# Reading a binder's footprint on the methyltransferase RsmG

The surface covered here is a mixed one. Helices supply an exposed tryptophan, a methionine and several polar side chains, neighbouring strands add arginines and a threonine, and loops close the edge with a lysine. A binder therefore has to satisfy greasy, polar and positively charged ground at once. The target is ribosomal RNA small subunit methyltransferase G (RsmG) from Chlorobiales, an enzyme that methylates 16S ribosomal RNA. Every structure and every binding outcome below is computed; none has been measured at the bench.

Target: MDRAELELVTYWTEKHGAELSNAQLERLWNYAEMILEWNQNVNLVSRKDAHTVMLKHILHSLTMGFFHAFKTDESVLDIGTGGGLPGIPLAIAYPETRFLLIDSVGKKINATRDMAMRLGLKNVRTLKARAEDLKKEKFHTVVSRQVTTLKKLCDWARPLLMDGGTLICLKGGDIDEEIEEALVYGATHLCFPEHVETHSVEFLGERFLQKYVLVAS

Starting binder: ELSWPERFYPGRTEAQVERFFDARDAAYDALWNGKPIAQPVADALQEFRDSSPSSSDHEELDELLARLR

Folding the sequences together gives this model.
């Protein structure tokens, strides 16, 4: 890993009004080191991505905060968090927002629990669970970087969202048909989403060509 | 190769570490919701704190337990 990547995180977060303290930046760096450490035992990131974790995973996760104002006491669910992505970067950036990170894979959730503990994150809870099995808690916001359709993410998220709640996810490629399908399905089955905002993150560089943050509300 | 409990939490089983993680999550959930924690949660935190060689574990857990007393 290269400290120059942390400078790029600083640059882009400042440019989008999401300024991070030196302490928050050090927590992001420590998190990247912990991912690499855990990756020796659990496949949290590919070996191809190991040298670019700060940009490819951490900065990418933080872009959700460019297009959604995470508020004090807002409750956020991260579905399929894996090694804590996007949940841990967001929890570091927004220490007054509450996060629940879930994954059905026990080894991954244990890695995330250890990292949240060693990072001293007091705004993070974790749970080994599938989204379909959560029944009692509702959230202001659902985030996910899961590789699945927007329609499926909406289907998972709707029962877990408060009325007026938001789903934020990362998508790539040709997304127009996927968005339309989610809007049609939502109108007939979920009363959600009514709107999908599409935000390109191509400005981050060549590795982000055709990458988007989708904000469904 | 070493299992993750042996590597990151030497001297403890996976079940012991998972009980601690559950207790820590429950404690922070209670604090966020303005609720007292159950005595078994406090006991699990104290047990882990007492067996940990880590000064950073002691610092966090002592602070957390103090807020609950």
């Amino acid at each position: 890993m290269d400290r120059a990547e942390l400078e790029l995180v600083t640059y882009w977060t400042e440019k989008h009004g999401a300024e991070l303290s030196n302490a928050q930046l050090e927590r992001l760096w420590n998190y990247a080191e912990m991912i690499l450490e855990w990756n020796q035992n659990v496949n949290l990131v590919s070996r191809k991505d190991a040298h670019t974790v700060m940009l490819k995973h951490i900065l990418h996760s933080l872009t959700m905060g460019f297009f959604h104002a995470f508020k004090t006491d807002e409750s956020v669910l991260d579905i399929g968090t894996g090694g804590g992505l996007p949940g841990i970067p967001l929890a570091i950036a927004y220490p007054e927002t509450r996060f629940l990170l879930i994954d059905s894979v026990g080894k991954k959730i244990n890695a995330t629990r250890d990292m949240a503990m060693r990072l001293g994150l007091k705004n993070v809870r974790t749970l080994k669970a599938r989204a379909e099995d959560l029944k009692k808690e509702k959230f202001h916001t659902v985030v996910s970087r899961q590789v699945t359709t927007l329609k499926k993410l909406c289907d998972w998220a709707r029962p877990l969202l408060m009325d007026g709640g938001t789903l934020i996810c990362l998508k790539g490629g040709d997304i127009d048909e996927e968005i339309e399908e989610a809007l049609v399905y939502g109108a007939t089955h979920l009363c959600f989403p009514e709107h999908v905002e599409t935000h390109s993150v191509e400005f981050l560089g060549e590795r982000f060509l055709q990458k988007y943050v989708l904000v469904a509300s | 190769e070493l299992s993750w409990p042996e590597r990151f939490y030497p001297g403890r089983t996976e079940a012991q570490v998972e009980r601690f993680f559950d207790a820590r999550d429950a404690a922070y959930d209670a604090l966020w919701n303005g609720k007292p924690i159950a005595q078994p949660v406090a006991d699990a935190l104290q047990e882990f704190r007492d067996s940990s060689p880590s000064s950073s574990d002691h610092e966090e857990l002592d602070e957390l337990l103090a807020r609950l007393r």

In the starting model, helix 1 of this small binder sets W4 and F8 against the target's W38, while R7 hydrogen-bonds to target Q40 and N41. Helix 2 crosses the centre: F20 and R24 pack on target M117, F21 lies against target R113 and D114, and D22 and D25 form salt bridges with target R113. Further along, D29 pairs with target R125 and W32 packs on target R98 and N123. Helix 4 sits at the rim, near target K122. Each round below tests a change against the baseline, the best design so far.

## Helix 1 over E37, Q40 and N41

Round 1 makes two swaps together, R7K in helix 1 and E60A in helix 4. Of the two designs, the predicted better binder is the variant, and it becomes the baseline. R7 hydrogen-bonds to target Q40 and N41 and packs on Q40. K7 keeps both hydrogen bonds and adds one to the backbone of target E37. E60 has only a marginal contact with target M117, and A60 has no lasting one. A positive lysine plausibly suits the ground beside acidic E37, but the two swaps are not separated, so neither earns the credit alone.

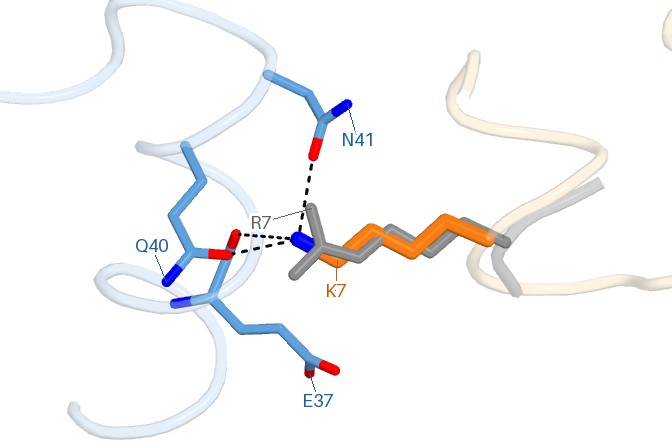
Close-up of R7K with target residues E37, Q40 and N41; the old side chain is gray, the new one orange and the target blue. Here and below, any dashes link polar atoms that lie close in one sampled model; the text follows the consensus of the predictions, so the two can differ.

## The middle of helix 2, from E18 to W32

Round 2 swaps F21N. With it, the complex is predicted to be far more loosely bound, so the baseline stays. F21 packs on target R113 and D114 from the centre of helix 2. The model cannot place the N21 variant with confidence, so its new contacts are unknown. The likely reason is that a small polar side chain cannot replace the broad aromatic surface of phenylalanine.

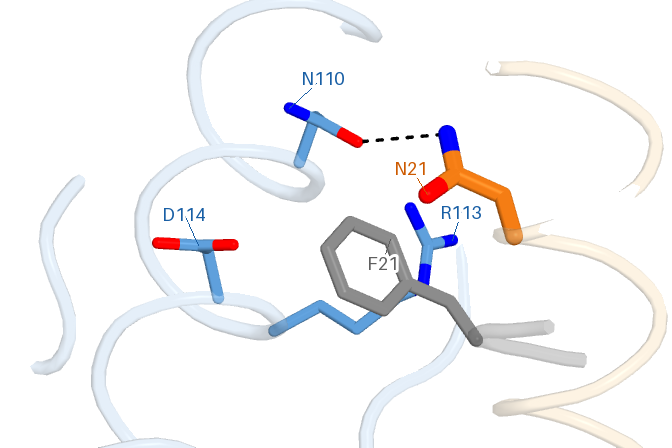
Close-up of F21N with target residues N110, R113 and D114.

Round 3 swaps W32S, near the end of the same helix. In terms of binding the target, this presumably makes the binder far inferior to the baseline, which is kept. W32 packs on target R98, N123, V124 and R125, hydrogen-bonds to R98 through its own backbone, and uses its side chain to reach the backbone of target K122. Again the variant has no trustworthy placement. Serine is probably just too small to cover the area the indole ring covers.

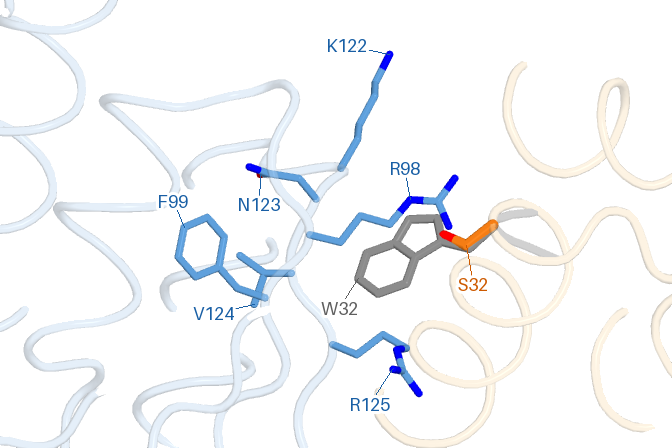
Close-up of W32S, with the variant laid onto the earlier design's pose, and target residues R98, F99, K122, N123, V124 and R125.

Round 4 swaps E18Q. Predicted recognition of the target is poorer than in the baseline, and the swap is dropped. E18 packs on and hydrogen-bonds to target N110. Q18 still hydrogen-bonds to N110 and adds target R113, so a simple tally of hydrogen bonds does not explain the loss. The missing negative charge near R113 may contribute. Elsewhere, Y9 stops packing on target M117 and W32 on target V124, though R24 gains a hydrogen bond to the backbone of target A116.

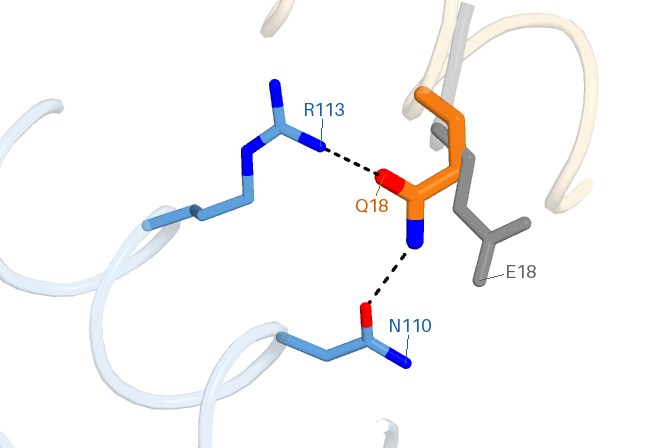
Close-up of E18Q with target residues N110 and R113.

Round 5 returns to position 21 with F21D. This mutant should, by the model's estimate, bind the target far less avidly than the baseline, which stands. The phenylalanine's packing on target R113 and D114 is at stake once more, and the variant's pose is too uncertain to read. An acid might be expected to welcome R113, yet that possible attraction evidently does not rescue the prediction; the lost aromatic surface is the likelier issue.

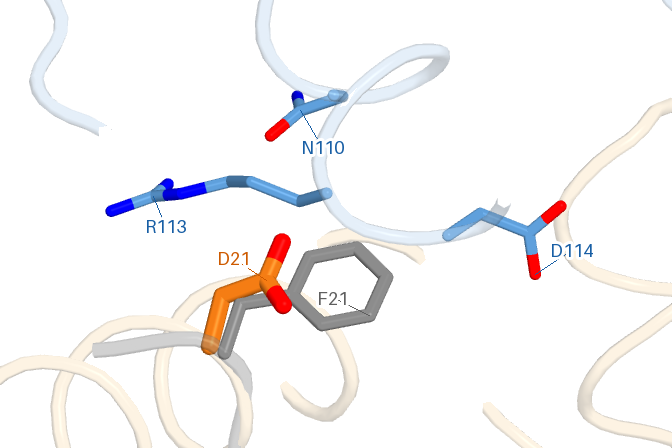
Close-up of F21D, with the variant laid onto the earlier design's pose, and target residues N110, R113 and D114.

## The loops and the helix 4 rim

Round 6 swaps H58L, in the loop before helix 4. The predicted affinity moves up, and L58 joins the baseline. Neither H58 nor L58 holds a lasting contact with the target in this comparison. The differences lie elsewhere: R24 hydrogen-bonds to the backbone of target A116, N33 hydrogen-bonds to target R98, and W32 packs on target T97 while giving up V124 and R125. D25 also stops packing on target T126. These shifts are mixed and do not clearly explain the gain.

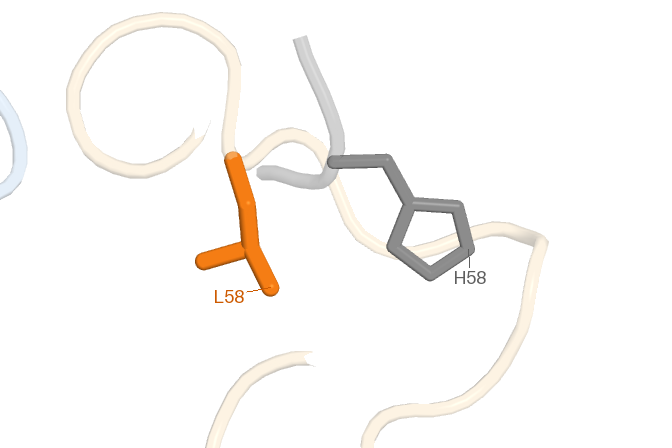
Close-up of H58L, with the old binder laid onto the new pose; no target residue is close enough to be drawn.

Round 7 swaps S3E, in the loop leading into helix 1. Of the two, the predicted better binder is the baseline, so S3 is retained. S3 only grazes target N41, and E3 has no lasting contact at all. Meanwhile E18 loses its packing and hydrogen bond to target N110, and N33 loses its hydrogen bond to target R98, while F21 gains packing on target M117. How a change at position 3 would cause those distant losses is not evident from the contacts.

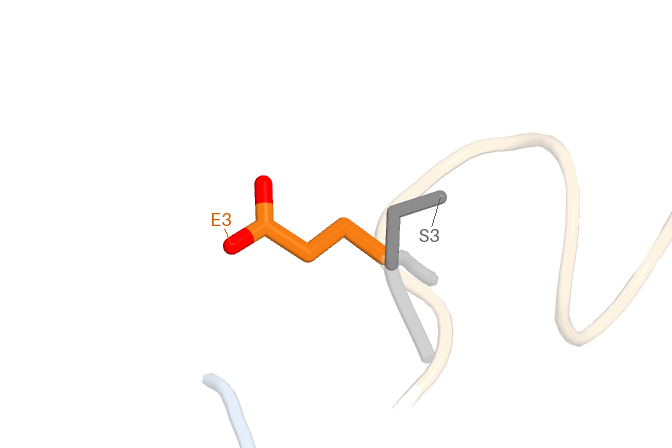
Close-up of S3E; no target residue is close enough to be drawn.

Round 8 swaps R67A, near the end of helix 4. With it, the complex is predicted to be more tightly bound, and A67 enters the baseline. R67 sits close to target K122, positive beside positive; A67 has no lasting target contact. Relief from that repulsion is a reasonable explanation, even though E63 loses its salt bridge with the same lysine. F8 also gains a hydrogen bond to target R118 through its own backbone.

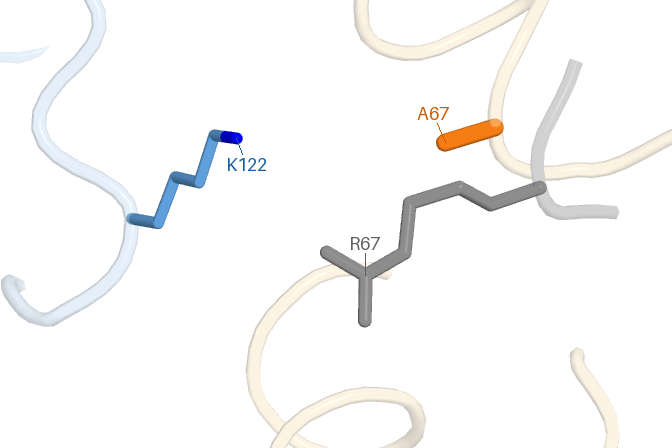
Close-up of R67A with target residue K122.

## Helix 1 again, and R24 beside M117

Round 9 swaps F8V. In terms of binding the target, this presumably makes the binder inferior to the baseline, so F8 stays. The phenylalanine packs on target E37 and W38; V8 reaches only W38, and the backbone hydrogen bond to target R118 disappears. Valine is smaller and lacks an aromatic ring, which probably leaves this patch less well covered. Nearby, L2 loses its hydrogen bond to target N41, K7 its bond to Q40, and Y9 its packing on D114. New packing by F21 and L58 on target M117 does not make up for this in the prediction.

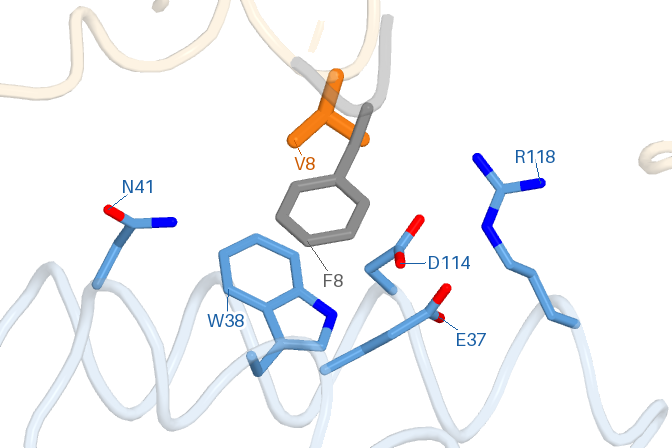
Close-up of F8V with target residues E37, W38, N41, D114 and R118.

Round 10 pairs K7R with A60D. Predicted recognition of the target is far poorer than in the baseline, and both swaps are dropped. K7 forms a salt bridge with target E37 and hydrogen bonds to Q40 and N41. R7 keeps the latter two and reaches the backbone of E37, but no longer pairs with its charge. A60 packs on target M117, whereas D60 packs on G120. The lost salt bridge may matter, but the pair cannot be untangled.

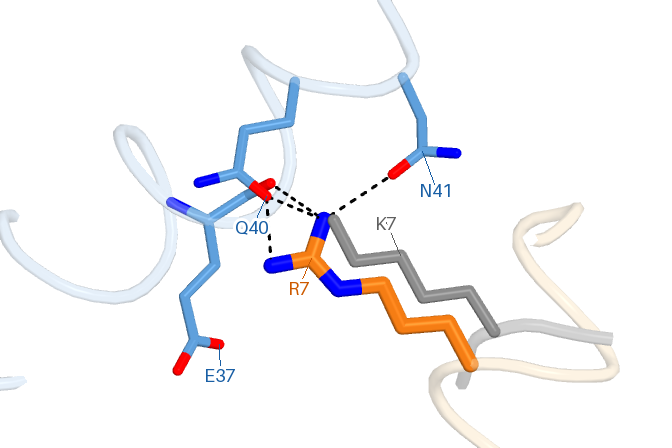
Close-up of K7R with target residues E37, Q40 and N41.

Round 11 pairs E14F with R24K, both in helix 2. The double mutant should, according to the model, bind the target far less avidly than the baseline, which remains. E14 has a fleeting contact with target N110; F14 has none that lasts. R24 packs on target M117 and hydrogen-bonds to the backbone of A116 and L121, while K24 keeps only the packing. Those missing hydrogen bonds are a plausible cause, though F14 could also contribute.

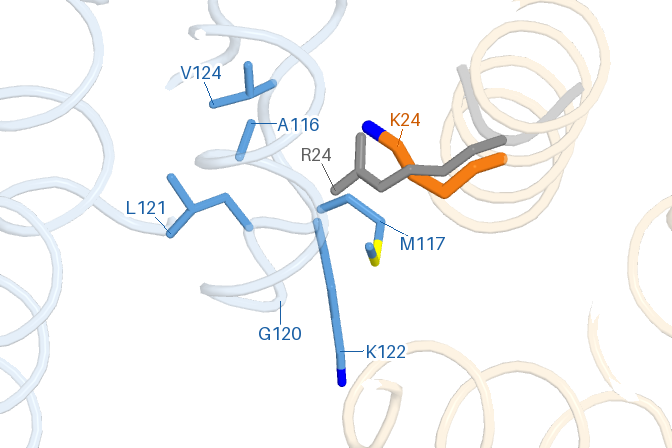
Close-up of R24K with target residues A116, M117, G120, L121, K122 and V124.

## Helix 2 from F20 to Y28

Round 12 swaps Y28V. The predicted affinity goes up, and V28 is carried forward. Both tyrosine and valine pack on target K122, so the direct contact barely distinguishes them. Around it, D25 gains a salt bridge with target R113 and packing on T126, and A60 packs on R118, while D29 loses a salt bridge with R98. The smaller side chain is evidently tolerated here, but the contacts do not settle why it is favored.

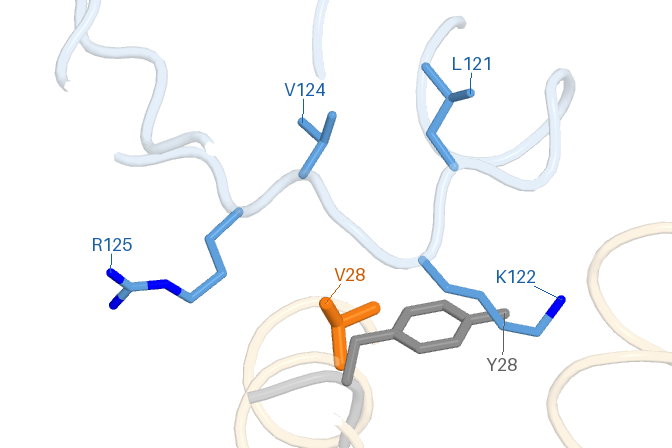
Close-up of Y28V with target residues L121, K122, V124 and R125.

Round 13 swaps F20H. Of the two, the predicted better binder is the baseline, by a wide margin, so F20 stays. F20 packs on target M117, and H20 has only a faint contact there. Histidine is more polar and probably a poorer partner for methionine. K7 also loses its packing and salt bridge with target E37, and F8 its backbone hydrogen bond to R118.

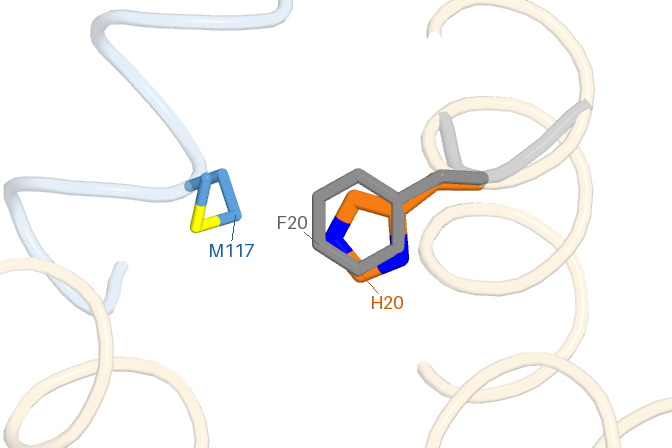
Close-up of F20H with target residue M117.

Round 14 swaps F21M. With it, the complex is predicted to be far more loosely bound, and the baseline holds. M21 still packs on target R113 and D114 and adds M117, but gives up N110. Since methionine is itself greasy and sizeable, the missing aromatic ring is the most consistent explanation across all three swaps tried here. The K7 salt bridge with target E37 is lost too.

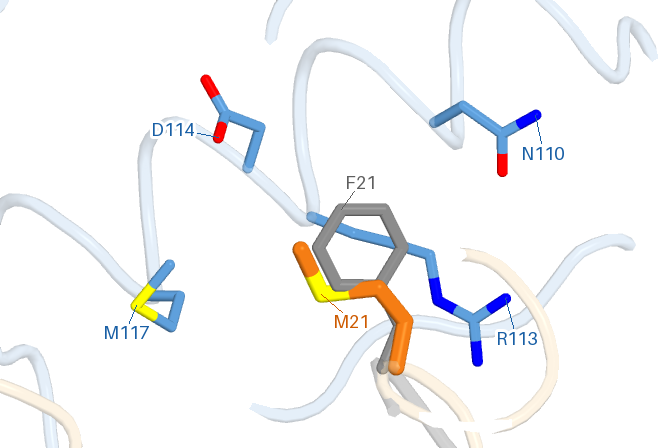
Close-up of F21M with target residues N110, R113, D114 and M117.

Round 15 swaps D25L. In terms of binding the target, this presumably makes the binder far inferior to the baseline, and D25 is kept. The aspartate forms a salt bridge with target R113 and hydrogen-bonds to both the side chain and backbone of T126, besides packing on R125 and T126. L25 keeps only the packing on R125. An uncharged, nonpolar side chain cannot replace those polar links.

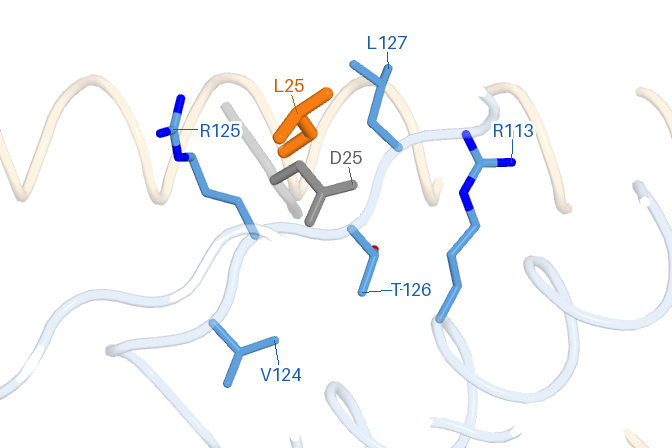
Close-up of D25L with target residues R113, V124, R125, T126 and L127.

The best design overall is therefore the one from round 12, carrying R7K, E60A, H58L, R67A and Y28V. It is predicted to bind far better than the starting binder.

Final binder: ELSWPEKFYPGRTEAQVERFFDARDAAVDALWNGKPIAQPVADALQEFRDSSPSSSDLEALDELLAALR

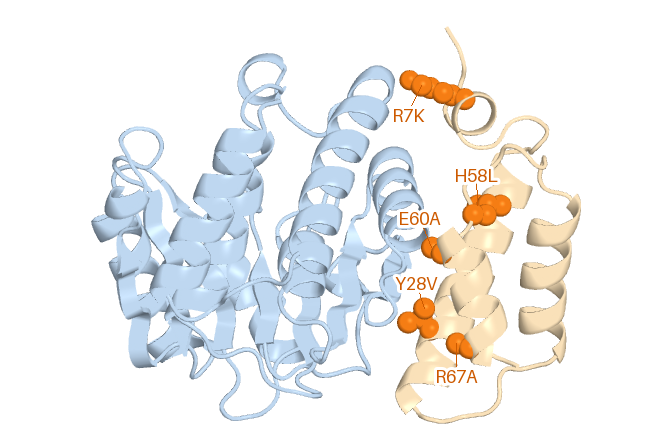
The whole final complex, with the target pale blue, the binder pale orange and the side chains that differ from the start as orange spheres.

## What this surface asks of a binder

The predictions favor an aromatic core. Phenylalanine at position 21 is the clearest case: asparagine, aspartate and methionine all fall far behind it against target R113 and D114. F20 over M117, F8 over W38 and W32 beside R98 and N123 also appear to need their rings, though each rests on a single swap.

Around that core, the predictions favor acids facing the target's arginines. D25 matters strongly for R113 and T126, and E18 is preferred to its neutral counterpart. D22 and D29 make similar salt bridges but are never tested. R24 looks valuable for reaching the target's backbone, and lysine at position 7 looks well suited to E37, but both readings come from paired swaps, as does the preference for alanine at position 60.

At the rim, the predictions favor valine at position 28, leucine at 58 and alanine at 67. What they advise against is small or polar replacements in the aromatic core, loss of the acid at position 25, a positive charge beside K122, and a glutamate at position 3.